# Shaping a nanobody against NifU

The starting design was a nanobody that sat with its three CDR loops against a mostly helical face of the nitrogen fixation protein NifU. The structures here were modelled, and every effect on binding is a prediction drawn from them, not a measurement.

Target: MSAAVDARQAGRRVEEVLDRLAATGEREACAAAEELVRVLMDFYGAGLARIVGRLGEESLRPLLEDELVASLLALHDLNPEDVQTRIARALAAADEPVEVLGFDGTSGVLRLRTENAGTGCGCAGTGAGQAVEDSLACFAPEVTRVEREPAAAPQPALLQISRRPPTPAQVP

Starting nanobody: EVQLVESGGGLVQPGRSLTLSCAASGFSIFLKTMGWYRQAPGKQRELVAAIRNERTNYADSVKGRFTISRDNAKNSIYLQMNSLRPEDTALYYCAASSLFGPPEYWGQGTQVTVSS

The two are predicted to dock like this:
Amino acid sequence: MSAAVDARQAGRRVEEVLDRLAATGEREACAAAEELVRVLMDFYGAGLARIVGRLGEESLRPLLEDELVASLLALHDLNPEDVQTRIARALAAADEPVEVLGFDGTSGVLRLRTENAGTGCGCAGTGAGQAVEDSLACFAPEVTRVEREPAAAPQPALLQISRRPPTPAQVP
Amino acid sequence: EVQLVESGGGLVQPGRSLTLSCAASGFSIFLKTMGWYRQAPGKQRELVAAIRNERTNYADSVKGRFTISRDNAKNSIYLQMNSLRPEDTALYYCAASSLFGPPEYWGQGTQVTVSS
Repeated sequence: MSAAVDARQAGRRVEEVLDRLAATGEREACAAAEELVRVLMDFYGAGLARIVGRLGEESLRPLLEDELVASLLALHDLNPEDVQTRIARALAAADEPVEVLGFDGTSGVLRLRTENAGTGCGCAGTGAGQAVEDSLACFAPEVTRVEREPAAAPQPALLQISRRPPTPAQVP
Repeated sequence: EVQLVESGGGLVQPGRSLTLSCAASGFSIFLKTMGWYRQAPGKQRELVAAIRNERTNYADSVKGRFTISRDNAKNSIYLQMNSLRPEDTALYYCAASSLFGPPEYWGQGTQVTVSS
């Protein structure tokens, strides 16, 4: 299991506990629980900030490649890498064959081209979306929407003058 | 039942102010990243402002004019929009994202129209 999945499971479990308390209608208990979570997060965040501040770039780099560590640093606003670098890490961690078409920092839209996984088969075709979005949430939360463009349609043969590669190699 | 309900939209003159509200029910907003998004006709939906804990993030086009805030006791977020411009005209959506996830809950939107 990737580190991004582990971070999401941990976050969801905390949220589930808070939701259960909210459903009881006990306002003071909910407020106390929320304050407890906030104080603990602040405490651990301060510790992480000191650790990151004492690391050199070479020591920090392998930590930024780890999805769990990256998600904790992002949670506390401690990841020093630019958004382009963090998008690249997220895509590499998702282990999914996609090509970056562009990222619009104003809209938060990341455009990707998915490899054609056999449209007639569908064997691997639909499972990829969640892995990429899960990884982006950990590494590059600035990405608010992922737009997927299908692989280029097969071109008519008269438009392809060179060799005919195998179908997977026709990914543009 | 999980719901996000936006309110406060309307027609206003340029230079005026509006406050949008978003009330959440069926879940706690405390750990979520809450956000305001907007979509003008023919354009992509874009992030306007986001808040997680006490940290805020704004689109460059609204920085200094808009302020996002949250009230955990009311399970609500707000968007104070000052110095409104015609280009702020859009359908404004409230959204909630899990702690480590993309937006998973969306409201139906409230229209903001800025014109003379």

Numbering runs sequentially along each chain, with no antibody scheme. In CDR1, the binder's F30 and L31 shared the target's hydrophobic L18 and V37, while K32 formed a salt bridge with target E15. In CDR2, R52 and R55 hydrogen-bonded to the target backbone around L75. In CDR3, L99 and F100 rested against target G11 and L75. Each mutant was built from the best design so far, the incumbent.

## 1. Positions 30, 55 and 100

The first mutant changed F to L at position 30, R to H at 55 and F to Y at 100. Predicted binding was essentially unchanged, and the starting design stayed. The smaller L30 lost target R38, and H55 lost the hydrogen bond to target L75. Y100 left L75 but bonded to the backbone of target S71, so gains may have offset losses.

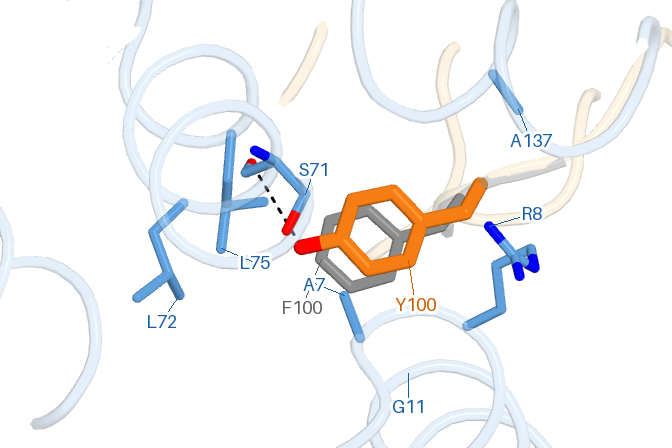
F to Y at position 100, with the old side chain gray, the new one orange, and target residues including R8, S71 and L75 blue. Only one of the repeated predictions is pictured each time, with dashes for its possible hydrogen bonds; the text goes by what most predictions agree on, which may be fewer bonds.

## 2. Position 98

Changing S to N at position 98, in CDR3, left predicted binding about the same and was not kept. Serine had only grazed target E15. The longer asparagine made fuller contact, but apparently that alone was worth little.

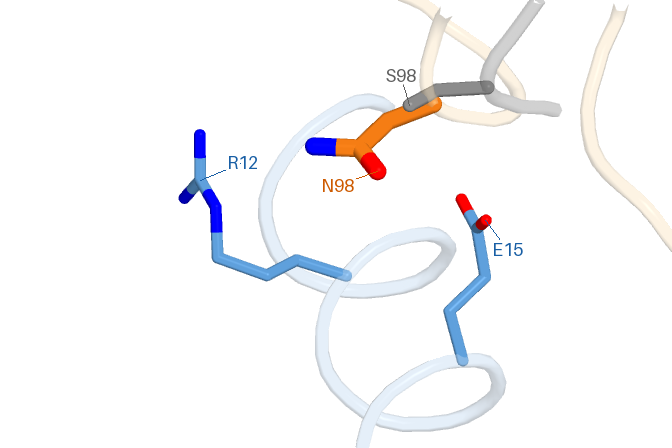
S to N at position 98, beside target R12 and E15.

## 3. Positions 52 and 100

Next came R to W at position 52 with F to Q at 100. Predicted binding was greatly reduced, and both were discarded. The mutant could not be placed reliably on the target. Losing arginine's hydrogen bond to target L75, or the ring beside target A7, R8 and G11, could have been responsible.

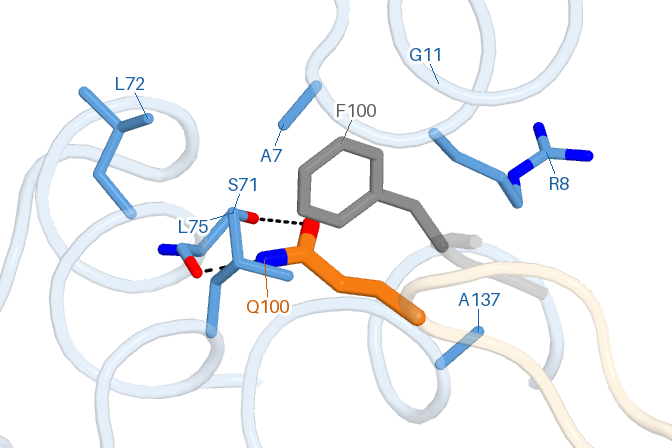
F to Q at position 100, among target A7, R8, G11, S71 and L75.

## 4. Positions 98 and 102

With S to R at position 98 and P to V at 102, both in CDR3, predicted binding improved, giving a new incumbent. V102 settled against target E133, which proline had hardly reached. R98, however, lay near the target's R12, another positive charge. Closer packing or a freer backbone at 102 may have helped, but neither mutation was tested alone.

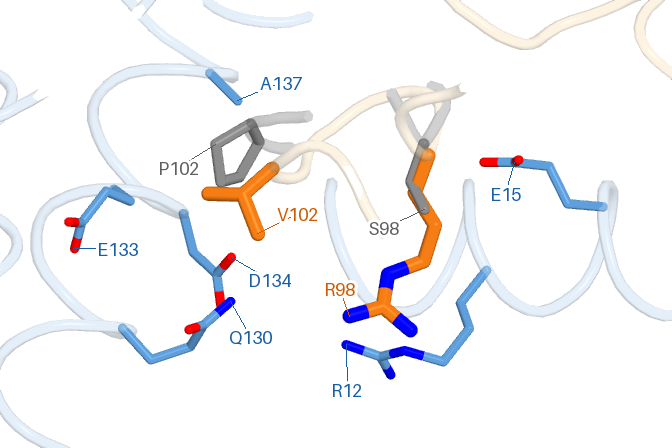
P to V at position 102 and S to R at 98, with target R12, E15, E133 and A137.

## 5. Positions 27, 98 and 100

This mutant combined F to L at position 27, in CDR1, with R to G at 98 and F to P at 100. Predicted binding was reduced, so the incumbent held. L27 loosened the contact with target D19, and G98 only brushed target E15. P100 traded all the ring's contacts for target A137, and binder L99 lost its backbone hydrogen bond to E15. Glycine and proline may have reshaped the loop.

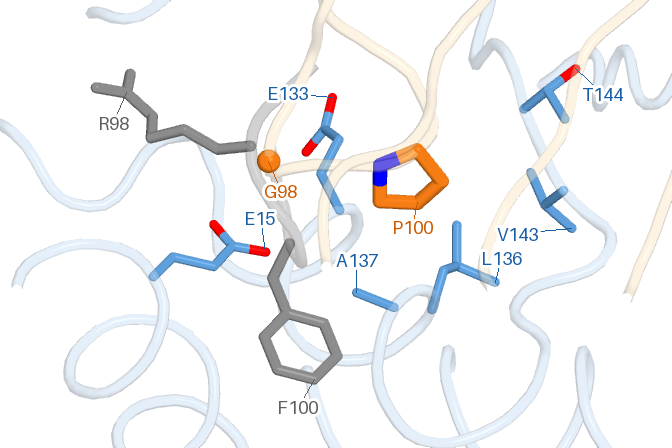
F to P at position 100 and R to G at 98, near target E15 and A137, with the old binder laid onto the new pose.

## 6. Positions 27, 30, 52 and 100

The mutations were F to S at position 27, F to E at 30, R to Y at 52 and F to P at 100. They sharply reduced predicted binding and were dropped. No dependable pose emerged. Plausibly, glutamate was unwelcome beside target E34, and tyrosine could not replace the salt bridge that the incumbent's R52 now made with target D77.

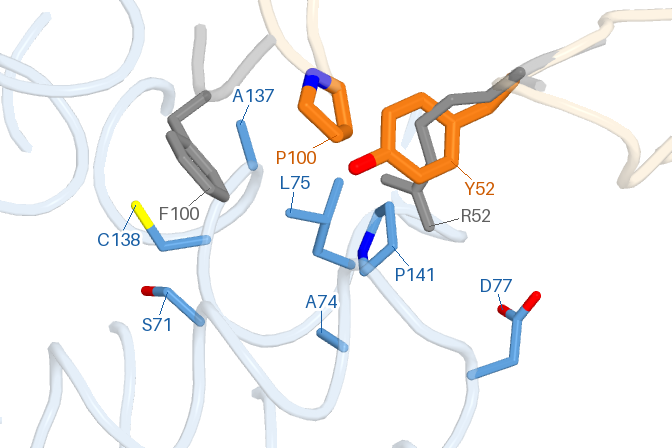
F to P at position 100 and R to Y at 52, overlaid on the incumbent's pose near target S71, A74 and D77.

## 7. Positions 27, 32, 52 and 100

Here F to V at position 27 joined K to Y at 32, R to I at 52 and F to W at 100. Predicted binding was again greatly reduced, and nothing was kept. The mutant's placement was uncertain, but it lacked the charges that had paired with target E15, D19 and D77. Tryptophan may also have been too bulky.

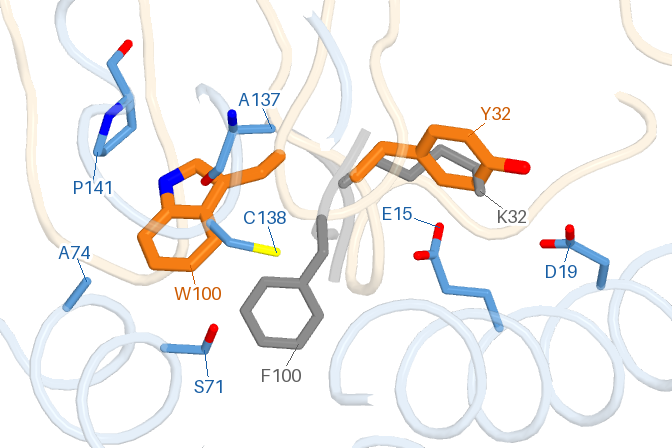
F to W at position 100 and K to Y at 32, overlaid on the incumbent's pose near target E15, D19, S71 and C138.

## 8. Positions 32, 53 and 100

Together, K to R at position 32, N to F at 53 in CDR2, and F to Y at 100 improved predicted binding, and all were carried forward. N53 had lacked a steady partner, whereas F53 met the target's hydrophobic M41. Y100, with its added hydroxyl, bonded to the backbone of target S71. R32 kept the salt bridge to target D19, while binder R98 took over the one to E15. Any of these might have contributed.

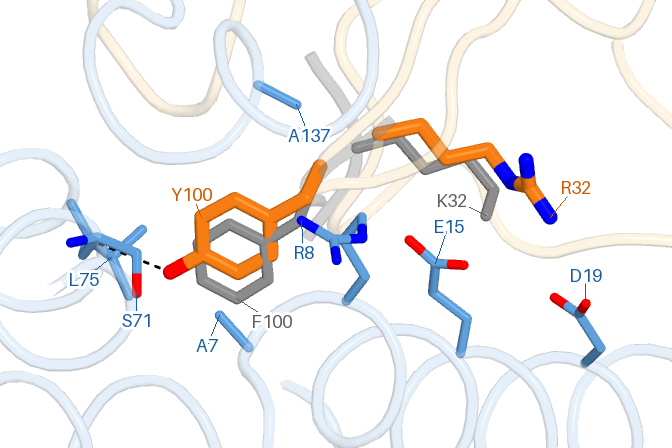
F to Y at position 100 and K to R at 32, with target R8, E15, D19 and S71.

## 9. Positions 27, 31, 98 and 100

The next mutant carried F to D at position 27, L to V at 31, R to K at 98 and Y to N at 100. Predicted binding was severely reduced, and the incumbent remained. Without a trustworthy pose, the cause was unclear. Shorter side chains may have fallen short of the target's helices, and aspartate may have been repelled by target D19.

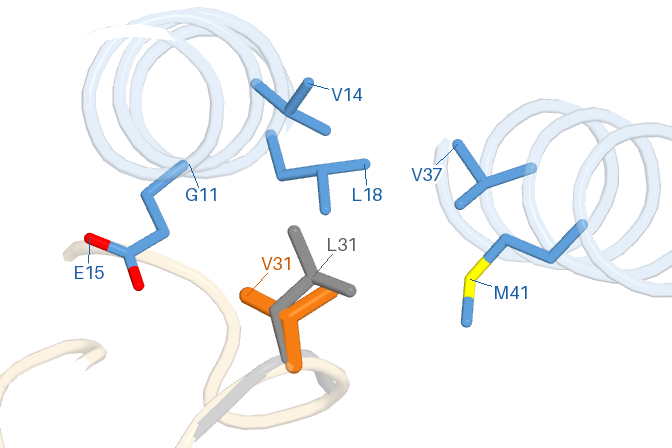
L to V at position 31, overlaid on the incumbent's pose near target V14, E15 and L18.

## 10. Positions 31, 32, 58 and 101

Changing L to W at position 31, R to H at 32, Y to H at 58 in CDR2, and G to E at 101 in CDR3 greatly reduced predicted binding. The mutant had no reliable placement and was set aside. Tryptophan may have crowded target V14 and L18, and a mostly neutral histidine would have been a poor partner for target D19. The old Y58 and G101 had made little or no contact.

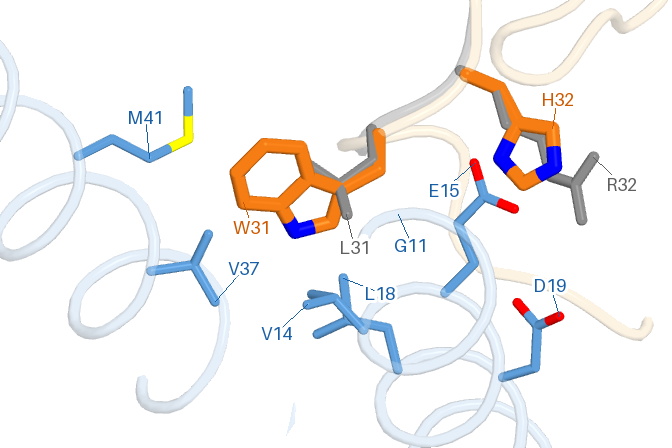
L to W at position 31 and R to H at 32, overlaid on the incumbent's pose near target V14, L18 and D19.

## 11. Position 31

On its own, L to Y at position 31 reduced predicted binding, so leucine stayed. Tyrosine kept target V14 and L18, lost E15, and reached G11, V37 and M41. Touching more of the target was no advantage here, perhaps because a rigid ring with a polar tip suited this hydrophobic patch less well.

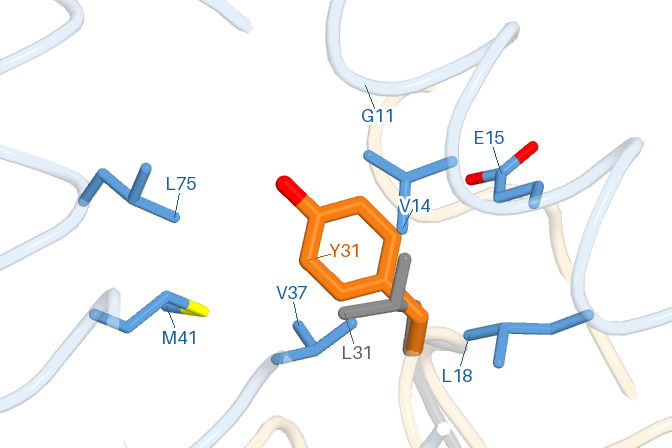
L to Y at position 31, among target V14, L18, V37 and M41.

## 12. Position 53

After F to G at position 53, predicted binding was reduced, and phenylalanine was retained. Glycine gave up the contact with target M41, although binder L31 gained target V37. This single mutation suggested that the ring's hydrophobic contact mattered, though glycine may also have loosened CDR2.

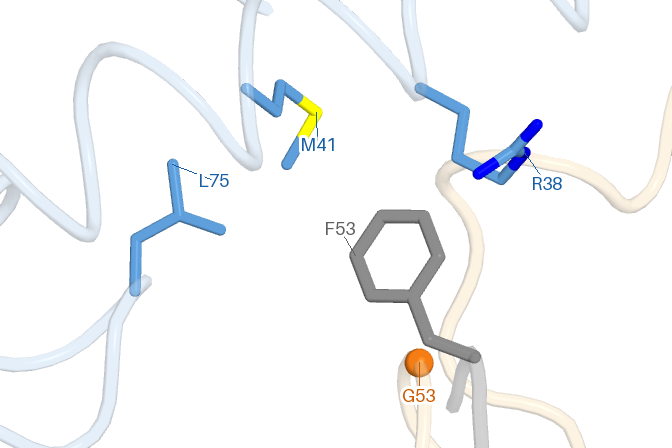
F to G at position 53, beside target R38, M41 and L75.

## 13. Position 97

The mutation S to K at position 97, in CDR3, improved predicted binding and entered the incumbent. Serine had made no lasting contact, and lysine just reached target P141, V143 and T144. Binder R32 and Y100 gained target E15 and G11, respectively, while Y100 lost its hydrogen bond to S71. These mixed shifts did not clearly explain the gain.

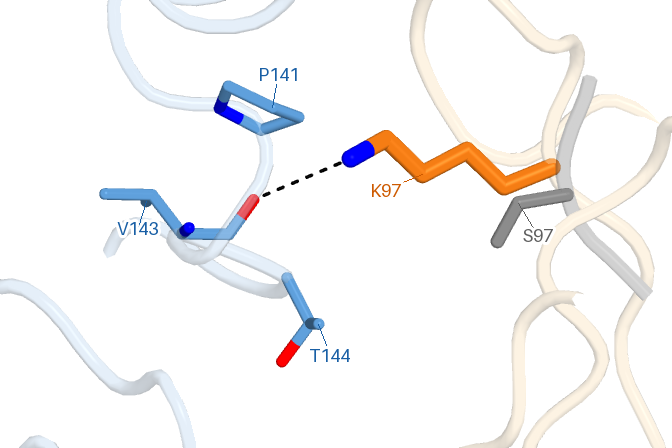
S to K at position 97, with target P141, V143 and T144.

## 14. Positions 54, 56, 103 and 104

CDR2 received E to R at position 54 and T to I at 56, while CDR3 received P to R at 103 and E to N at 104. Predicted binding improved, and this mutant became the incumbent. The charge reversal at 54 exchanged a salt bridge with target R38 for one with D42, and R103 newly paired with target E133. I56 had no steady partner, and N104 only skimmed target T144. The arginines were plausible contributors, though neither was isolated.

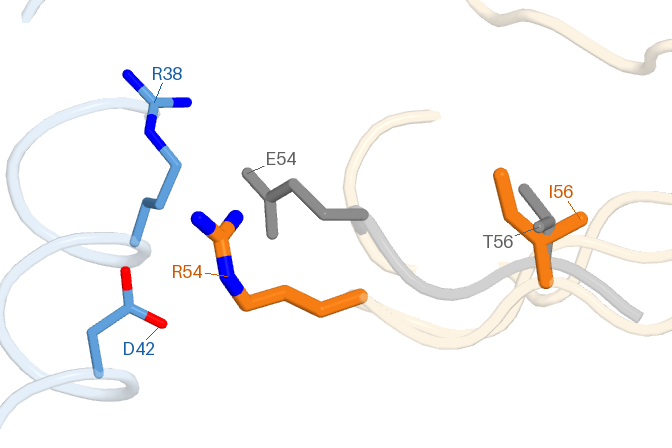
E to R at position 54 and T to I at 56, with target R38 and D42 and the old binder laid onto the new pose.

## 15. Positions 31 and 55

Pairing L to Y at position 31 with R to N at 55 reduced predicted binding, and neither was adopted. Y31 again spread to target G11 and V37. N55 replaced a salt bridge to target D77 with a hydrogen bond to the L75 backbone, while binder L99 lost its hydrogen bond to E15 and its contact with L75. Since Y31 had been unfavorable alone, the effect of N55 remained open.

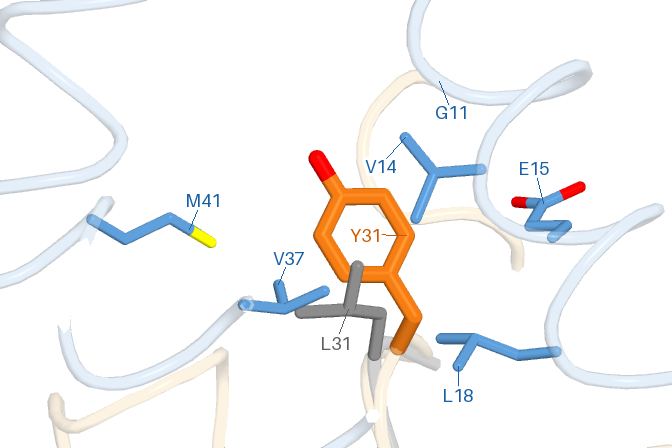
L to Y at position 31, with target G11, V14, L18, V37 and M41.

## The resulting design and what the predictions favor

Mutant 14 was the overall best, with a confidently modelled interface and predicted binding greatly improved over the start. It accumulated the mutations of mutants 4, 8, 13 and 14.

Final nanobody: EVQLVESGGGLVQPGRSLTLSCAASGFSIFLRTMGWYRQAPGKQRELVAAIRFRRINYADSVKGRFTISRDNAKNSIYLQMNSLRPEDTALYYCAAKRLYGVRNYWGQGTQVTVSS

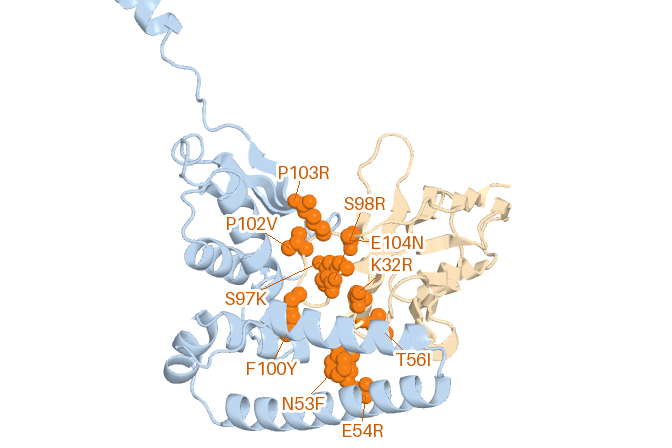
The final complex, with the target pale blue, the binder pale orange, and side chains that differ from the start as orange spheres.

The predictions favor a hydrophobic center, with binder F30, L31 and F53 covering target V14, L18, V37 and M41. Single mutations support leucine at 31 and phenylalanine at 53 most directly. In CDR3, the favored designs kept L99 against target L75, and phenylalanine or tyrosine at 100 against target A7, R8 and S71.

Around that center, the predictions favor long, positive side chains. Binder arginines 32, 54, 55, 98 and 103 paired with target D19, D42, D77, E15 and E133, respectively, although their separate worth was untested. K97, which helped alone, ended up hydrogen-bonded to the target backbone at P141 and V143.

The predictions argue against a large aromatic at 31 and glycine at 53. More tentatively, because these mutations came in groups, they disfavor removing the positive charge at 32 or 52, and placing proline, tryptophan, glutamine or asparagine at 100.